Side-Chain Substitutions in an Antibody Fv Against a Post-Transcriptional Regulator

The target was a post-transcriptional regulator from Erysipelotrichaceae, or possibly one domain of it.

Target sequence: MNQENIVNDKDVRLALTLKTSQLKREQIKNLTYQQVVKTMKEFVWKQKTVRHVHDAINDIMSLQAATVVAYLSYCAIEKGSSMGLDKIEGVMRGDLDE

Starting Fv, numbered sequentially along each chain: VH: QVQLLQGGAGLLKPSETLSLTCAVYGGSLSDYFWSWIRQPPGKGLEWIGEITPRGRTYYNPSLESRISISVDTSKNQVFLRVRFVTAADTAVYFCSGEKIPSGSLELLPIWGQGTMVTVSS VL: DIVMTQSPLSLPVTPGEPASISCRSSQSLSESDGFDHLVWYLQKPGQAPHLLIYLASFRASGVPGRFSGSGSGTDFTLKISRVEVEDVGVYYCMQYFQTPVTFGQGTKLEIK

Predicted structure:
Amino acid sequence: MNQENIVNDKDVRLALTLKTSQLKREQIKNLTYQQVVKTMKEFVWKQKTVRHVHDAINDIMSLQAATVVAYLSYCAIEKGSSMGLDKIEGVMRGDLDE
Amino acid sequence: QVQLLQGGAGLLKPSETLSLTCAVYGGSLSDYFWSWIRQPPGKGLEWIGEITPRGRTYYNPSLESRISISVDTSKNQVFLRVRFVTAADTAVYFCSGEKIPSGSLELLPIWGQGTMVTVSS
Amino acid sequence: DIVMTQSPLSLPVTPGEPASISCRSSQSLSESDGFDHLVWYLQKPGQAPHLLIYLASFRASGVPGRFSGSGSGTDFTLKISRVEVEDVGVYYCMQYFQTPVTFGQGTKLEIK
């Protein structure tokens, strides 16, 4: 599918790397690269067809911490993952409340 | 084009507080992560800490109890304070800005000219 | 803390010849398919460091094509294909994968 292929693009991977670093440093202490990738593929791009690299980059660069937290919260509730809850708990107790 | 101009005291006695400023021209503080880095004479670079656009600080654990980094948005300035200085704090101190990623994927760090700080023994 | 180890620490070269500087980190500077959070700086005498390479392999704007970065994980290399006289100075690798941000010891490149 296009979302699977587009995240392999060198410039898209660069954008994902930079955005993950930005969000981790600013707001989400333990955010991982894969959590950002999944937020894009399973949340932001779930109802949006992304066929061009520049559109994917624009979406990634505009990603907000609140969007990532919303996705991770949704995943924790739906799947019952204790690992996801641990990461959301750290964000909710520290970085976003400060 | 963004430019950094450093200021502050260059000569200190032991136990005094080092205070340095980094004035930002041609840009907004909120567009950058701001860092302080120092270099003892003839030695390598040491990261002191950073302050994010939202005001969150990260400090080198080796210095954490003695340092603070802050901003004054009305003056468009970044500050470093180091308390209880010793001769070991003698170094050139640099401020540096790393632009928040935007439409460009290019990393664009900017550096101040450096301020030599000498702590007498 | 992530320890950054450079070699060699001193690198005398003849102009026109290649040079290579190694940097090793005590742990990985990347995760998943992301790029490595490794930077190369050149500090010329009396100046602030200036960026050469970011994310291990991306050349900064204005940096001559003779500079290239490579490597991944924990092993990184800066190469200069043909050293010029203006390349003298101290080269530092730096990681910003996690705080505290840490530098290698520096490699002094000088003309012999």

The site was mostly helical, spanning target Lys10 to Tyr33, with Ile57 and Met61 alongside. Nothing was measured in the laboratory: every structure and outcome was computed. The starting Fv served as the first lead.

Trial 1. Following heavy-chain F33L/light-chain H37R, the Fv was predicted to bind far less tightly. Heavy-chain Phe33 had rested against target Gln22, Arg25 and Glu26, while light-chain His37 only grazed Thr17 and Ser21. The variant could not be placed reliably, and either substitution might have been responsible.

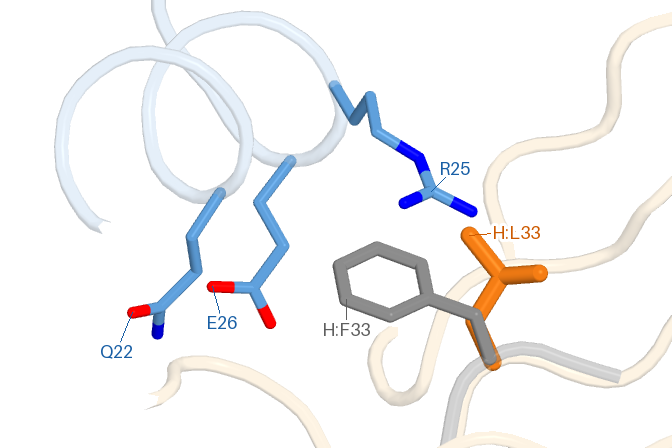
Heavy-chain F33L, overlaid on the earlier pose, near target Gln22, Arg25 and Glu26, with the old side chain gray, the new orange and target residues blue. Dashes in these pictures mark polar contacts in a single prediction; only those that persist from model to model count as bonds in the text.

Trial 2. Light-chain E31V/F97L sharply lowered predicted affinity. Glu31 had lain against target Thr32 and Tyr33, hydrogen-bonding to the latter's backbone, whereas Phe97 merely brushed target Lys24. No dependable complex emerged. Valine's side chain cannot hydrogen-bond, making E31V the likelier cause.

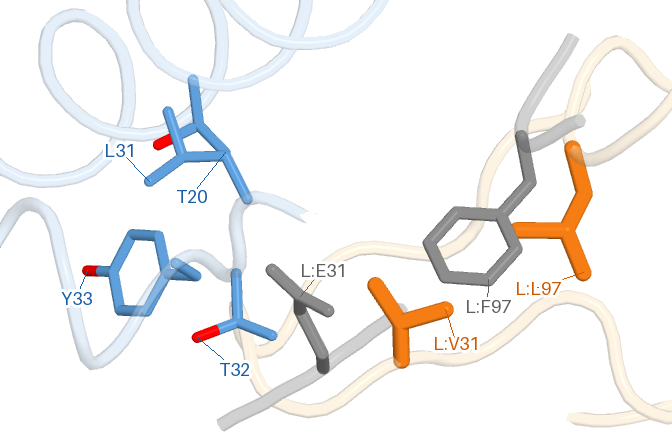
Light-chain E31V/F97L near target Leu31, Thr32 and Tyr33.

Trial 3. For heavy-chain F33L alone, binding was expected to be much weaker than the current lead's. Again the docking was uncertain, so this substitution sufficed to explain trial 1. Leucine is hydrophobic, but probably could not replace the broad, flat ring against target Gln22, Arg25 and Glu26.

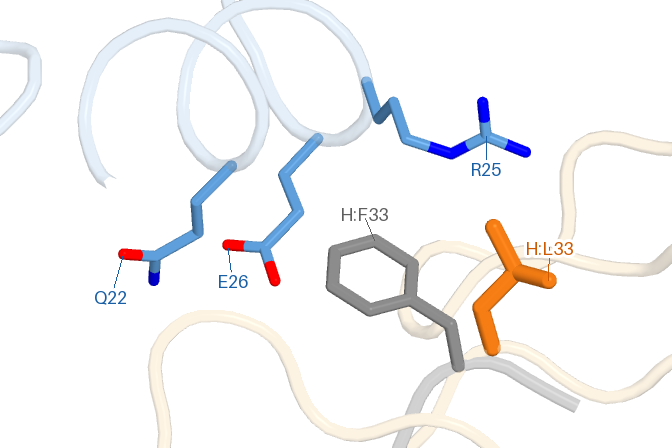
Heavy-chain F33L beside target Gln22, Arg25 and Glu26.

Trial 4. With heavy-chain E50Y/I100H applied, modelled binding was greatly reduced. Glu50 had formed a salt bridge with target Arg25, and Ile100 had leaned on target Gln22. No trustworthy structure resulted; losing the charge pair was a plausible, though unisolated, cause.

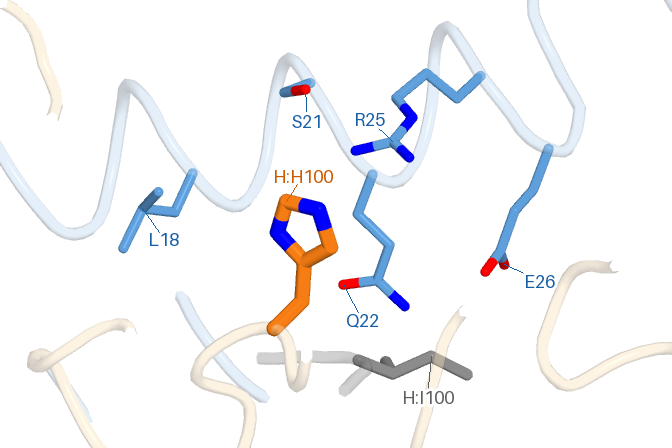
Heavy-chain I100H near target Leu18, Gln22 and Arg25.

Trial 5. When heavy-chain S102N/light-chain G34I was made, predicted recognition deteriorated. Ser102 had sat at the fringe of target Met61, and Gly34 just reached target Thr17 and Tyr33. The variant's placement was unresolved, but branched isoleucine may have crowded the space around the former glycine.

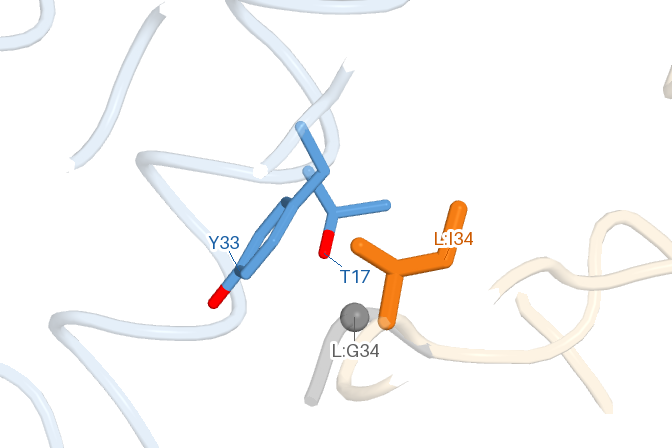
Light-chain G34I beside target Thr17 and Tyr33.

Trial 6. Heavy-chain S102G/light-chain E31N appeared severely detrimental to predicted binding, and left no credible pose. Ser102 had hardly engaged target Met61, which pointed to Glu31. Asparagine can hydrogen-bond, but being shorter and uncharged, it perhaps held the target Tyr33 backbone poorly.

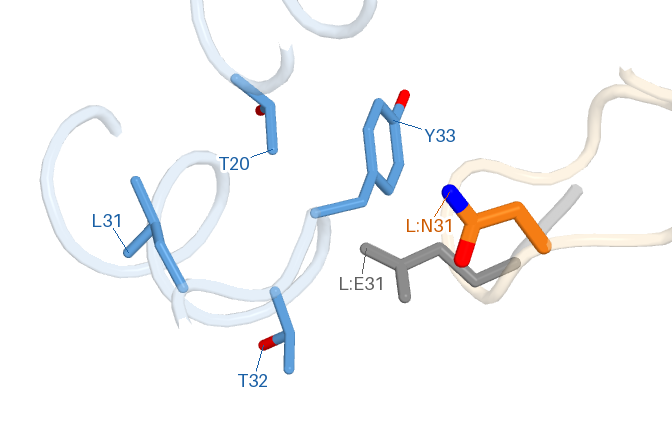
Light-chain E31N near target Thr32 and Tyr33.

Trial 7. Following light-chain H37Q, the Fv was predicted to bind more tightly. Histidine had only skimmed target Thr17 and Ser21, whereas glutamine settled against Thr17. A flexible, neutral amide presumably fitted this polar patch better than a rigid ring. The variant became the current lead.

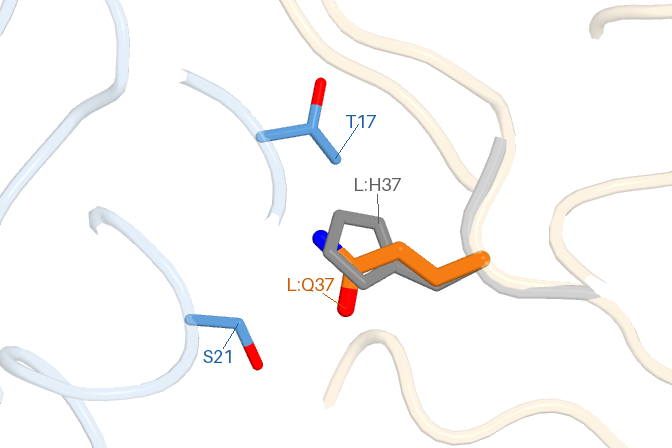
Light-chain H37Q beside target Thr17 and Ser21.

Trial 8. Heavy-chain L107I/light-chain G34A raised predicted affinity. Ile107 reached target Leu18, which leucine had not steadily touched, and Ala34 nestled against target Thr17 and Tyr33. Heavy-chain Arg54 also gained contact with target Glu26. A methyl group seemingly fitted where the isoleucine of trial 5 may have been too large, though credit could not be divided. Both substitutions were carried forward.

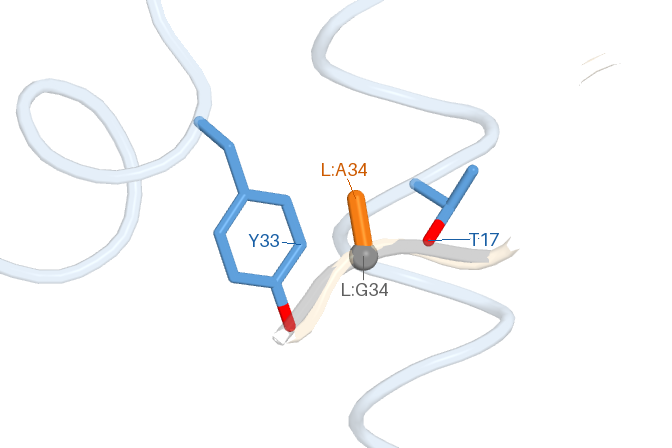
Light-chain G34A beside target Thr17 and Tyr33.

Trial 9. For heavy-chain E50K/L105I, binding was expected to be far weaker than the current lead's. No reliable complex formed in the model. Lys50 replaced the acid facing target Arg25 with a like charge. Leu105 had filled a largely hydrophobic patch of target Asp11, Leu14, Ala15, Leu18, Ile57 and Met61, which different branching might also have disturbed.

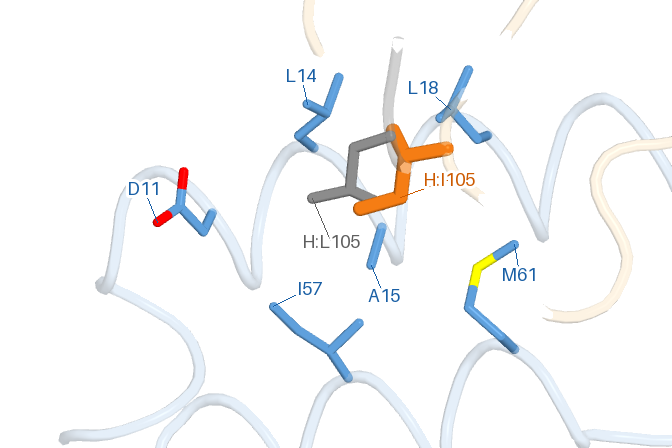
Heavy-chain L105I among target Leu14, Leu18, Ile57 and Met61.

Trial 10. With heavy-chain P53R/R54P applied, predicted binding was roughly maintained. Arg53 formed a salt bridge with target Glu26, while Pro54 gave up a backbone hydrogen bond to Glu26 and contact with target Gln27. Heavy-chain Thr52 and Arg56 gained hydrogen bonds to the target backbone. Gains and losses apparently cancelled, and the current lead stood.

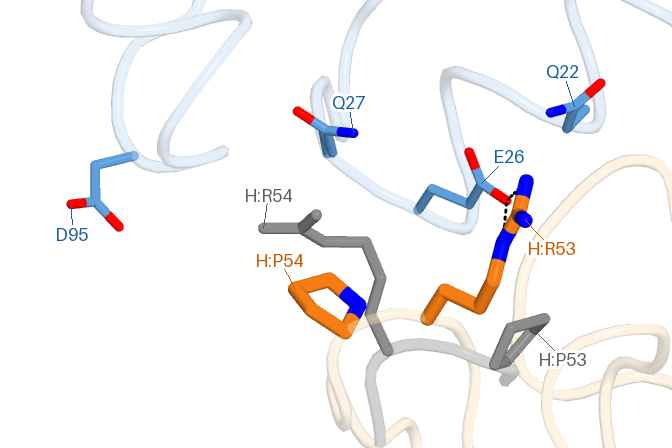
Heavy-chain P53R/R54P near target Glu26 and Gln27.

Trial 11. When heavy-chain L105S/light-chain D33Q was made, modelled recognition declined. Gln33 preserved the backbone hydrogen bond to target Arg13 and the contact with target Tyr33. Small, polar Ser105, however, lost all steady contact with the hydrophobic patch, the more probable source of the decline.

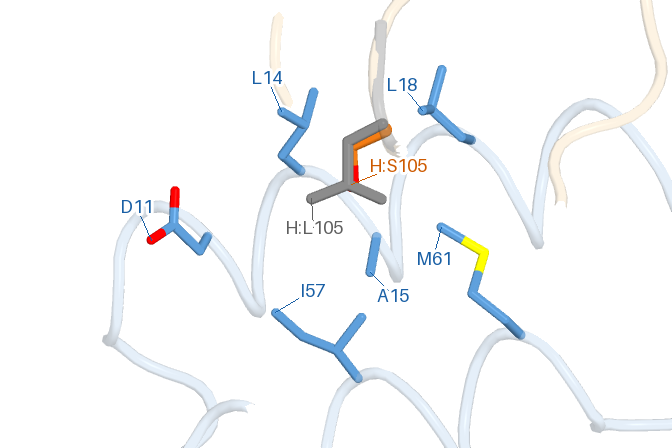
Heavy-chain L105S among target Leu14, Leu18, Ile57 and Met61.

Trial 12. Heavy-chain E50R/light-chain Y96D appeared highly damaging to predicted binding. Arg50 put a positive charge near target Arg25, and heavy-chain Pro53 and Tyr58 lost contacts with target Glu26 and Arg25, respectively. Light-chain Asp96 made its own salt bridge to Arg25, evidently without compensating. Every variant lacking heavy-chain Glu50 had fared badly, although each carried a second substitution.

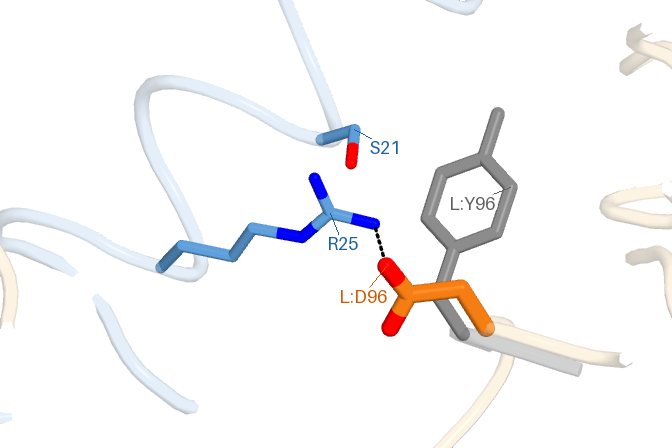
Light-chain Y96D near target Ser21 and Arg25.

Trial 13. Following heavy-chain E98D/light-chain L55F, the Fv was predicted to bind about as tightly as the current lead. Asp98 kept the salt bridge to target Arg25, suggesting that charge mattered more than length here. Phe55 pressed more fully against target Leu14, Thr17 and Leu18, but heavy-chain Leu105 lost target Met61. Neither substitution was retained.

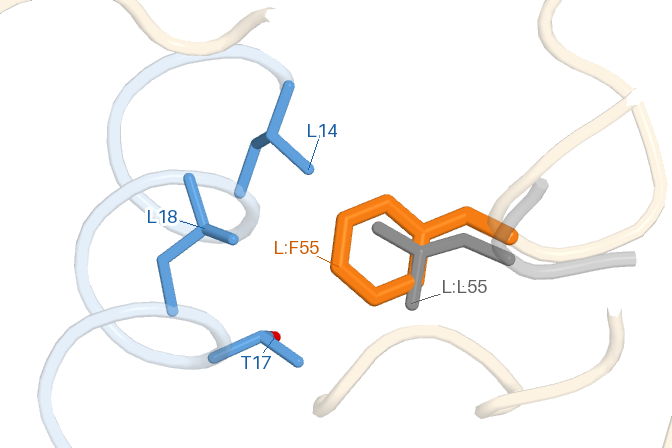
Light-chain L55F beside target Leu14, Thr17 and Leu18.

Trial 14. Heavy-chain Y58N/light-chain Y96A increased predicted affinity. Tyr58 had lain along target Arg25 and hydrogen-bonded to its backbone, whereas Asn58 scarcely reached it. Ala96 lost the tyrosine's faint contact with target Ser21. These losses did not explain the improvement. The pair entered the current lead.

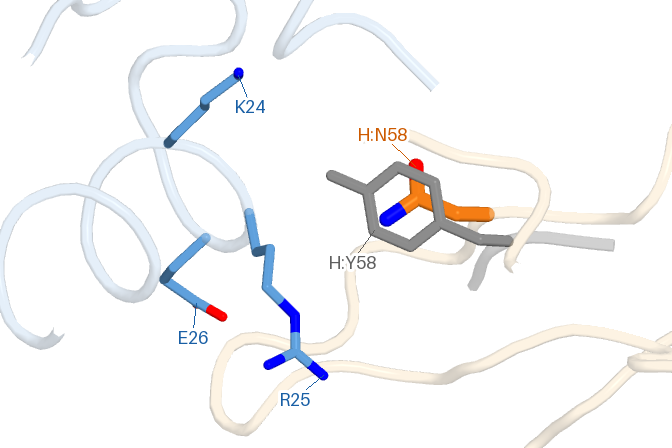
Heavy-chain Y58N near target Lys24, Arg25 and Glu26.

Trial 15. For heavy-chain P101R/light-chain E31D, binding was expected to be on par with the current lead's. Arg101 abandoned target Leu18 and Met61, while heavy-chain Ile100 took up Leu18. Asp31 lost target Thr32 but kept the hydrogen bond to the Tyr33 backbone. Set beside valine and asparagine, this suggested a preference for an acid. The current lead was unchanged.

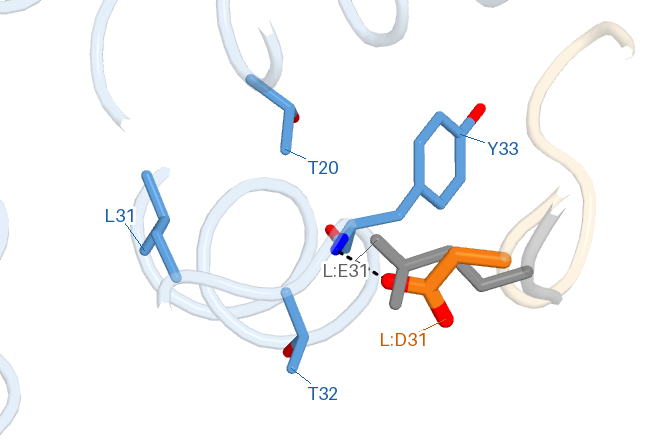
Light-chain E31D near target Thr32 and Tyr33.

Trial 16. With heavy-chain R56E/S102P applied, predicted binding held about steady. Glu56 surrendered arginine's hydrogen bonds to the backbone of target Arg25 and Asp95, and Pro102 made no lasting contact. Heavy-chain Ile100 took over target Leu18 and Met61 from Pro101, suggesting that either could cover them. The pair was set aside.

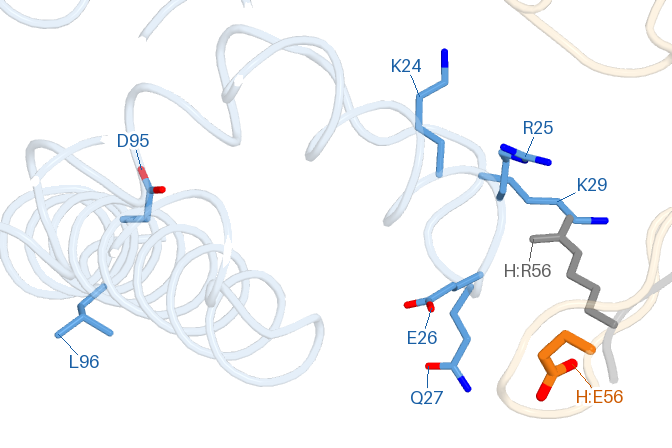
Heavy-chain R56E near target Arg25, Glu26 and Asp95.

Trial 17. When heavy-chain P109V/light-chain S32G was made, modelled recognition improved. Neither new residue steadily touched the target, and Gly32 lost serine's contact with target Gln34. Nearby, light-chain Asp33 gained contact with target Tyr33, and light-chain Phe35 with target Lys10. The benefit was possibly indirect, through altered loop shape. This variant became the current lead.

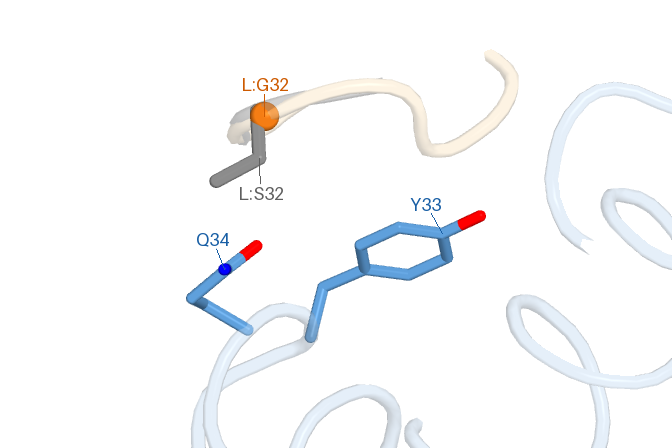
Light-chain S32G near target Tyr33 and Gln34.

Trial 18. Heavy-chain G103R appeared largely inconsequential for predicted binding. Arginine reached target Met61, where glycine had made no steady contact, but burying a little more surface may have been offset by confining a flexible, charged side chain. It was not kept.

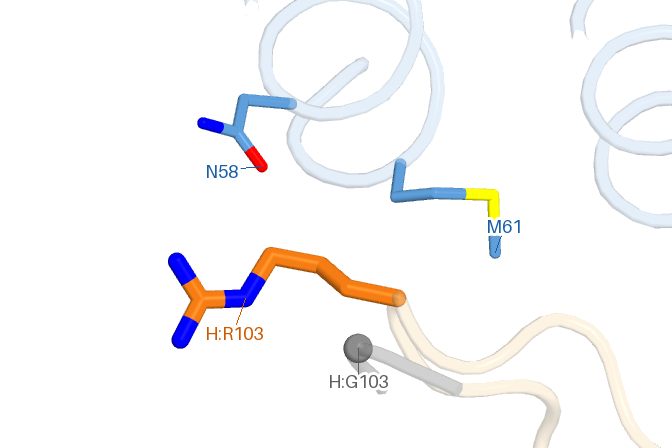
Heavy-chain G103R near target Asn58 and Met61.

The best design was that of trial 17, carrying heavy-chain Y58N/L107I/P109V and light-chain S32G/G34A/H37Q. It was predicted to bind far better than the starting Fv, with a confidently modelled interface.

Final sequence: VH: QVQLLQGGAGLLKPSETLSLTCAVYGGSLSDYFWSWIRQPPGKGLEWIGEITPRGRTNYNPSLESRISISVDTSKNQVFLRVRFVTAADTAVYFCSGEKIPSGSLEILVIWGQGTMVTVSS VL: DIVMTQSPLSLPVTPGEPASISCRSSQSLSEGDAFDQLVWYLQKPGQAPHLLIYLASFRASGVPGRFSGSGSGTDFTLKISRVEVEDVGVYYCMQAFQTPVTFGQGTKLEIK

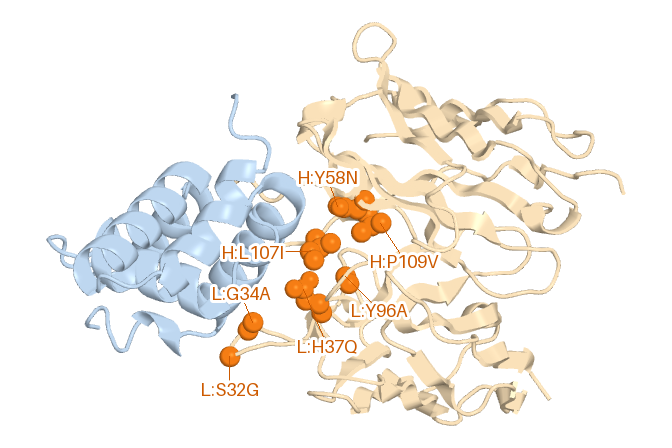
The final complex, with the target pale blue, the Fv pale orange and side chains differing from the start as orange spheres.

Around target Arg25, the predictions favored an aromatic ring at heavy-chain 33, glutamate at heavy-chain 50 and either acid at heavy-chain 98. On the hydrophobic patch around target Leu14, Leu18, Ile57 and Met61, they favored heavy-chain Leu105, supported by nonpolar side chains at 100, 101 and 107. Near target Thr17 and Tyr33, they favored an acid at light-chain 31, a small alanine at 34 and a neutral glutamine at 37. Light-chain Phe35 and Phe58 covered target Lys10 and Leu14 but were never varied.

The predictions argued against leucine at heavy-chain 33 and, less certainly because these substitutions came in pairs, against removing or reversing the charge at heavy-chain 50, a small polar residue at heavy-chain 105, a neutral one at light-chain 31 and bulk at light-chain 34.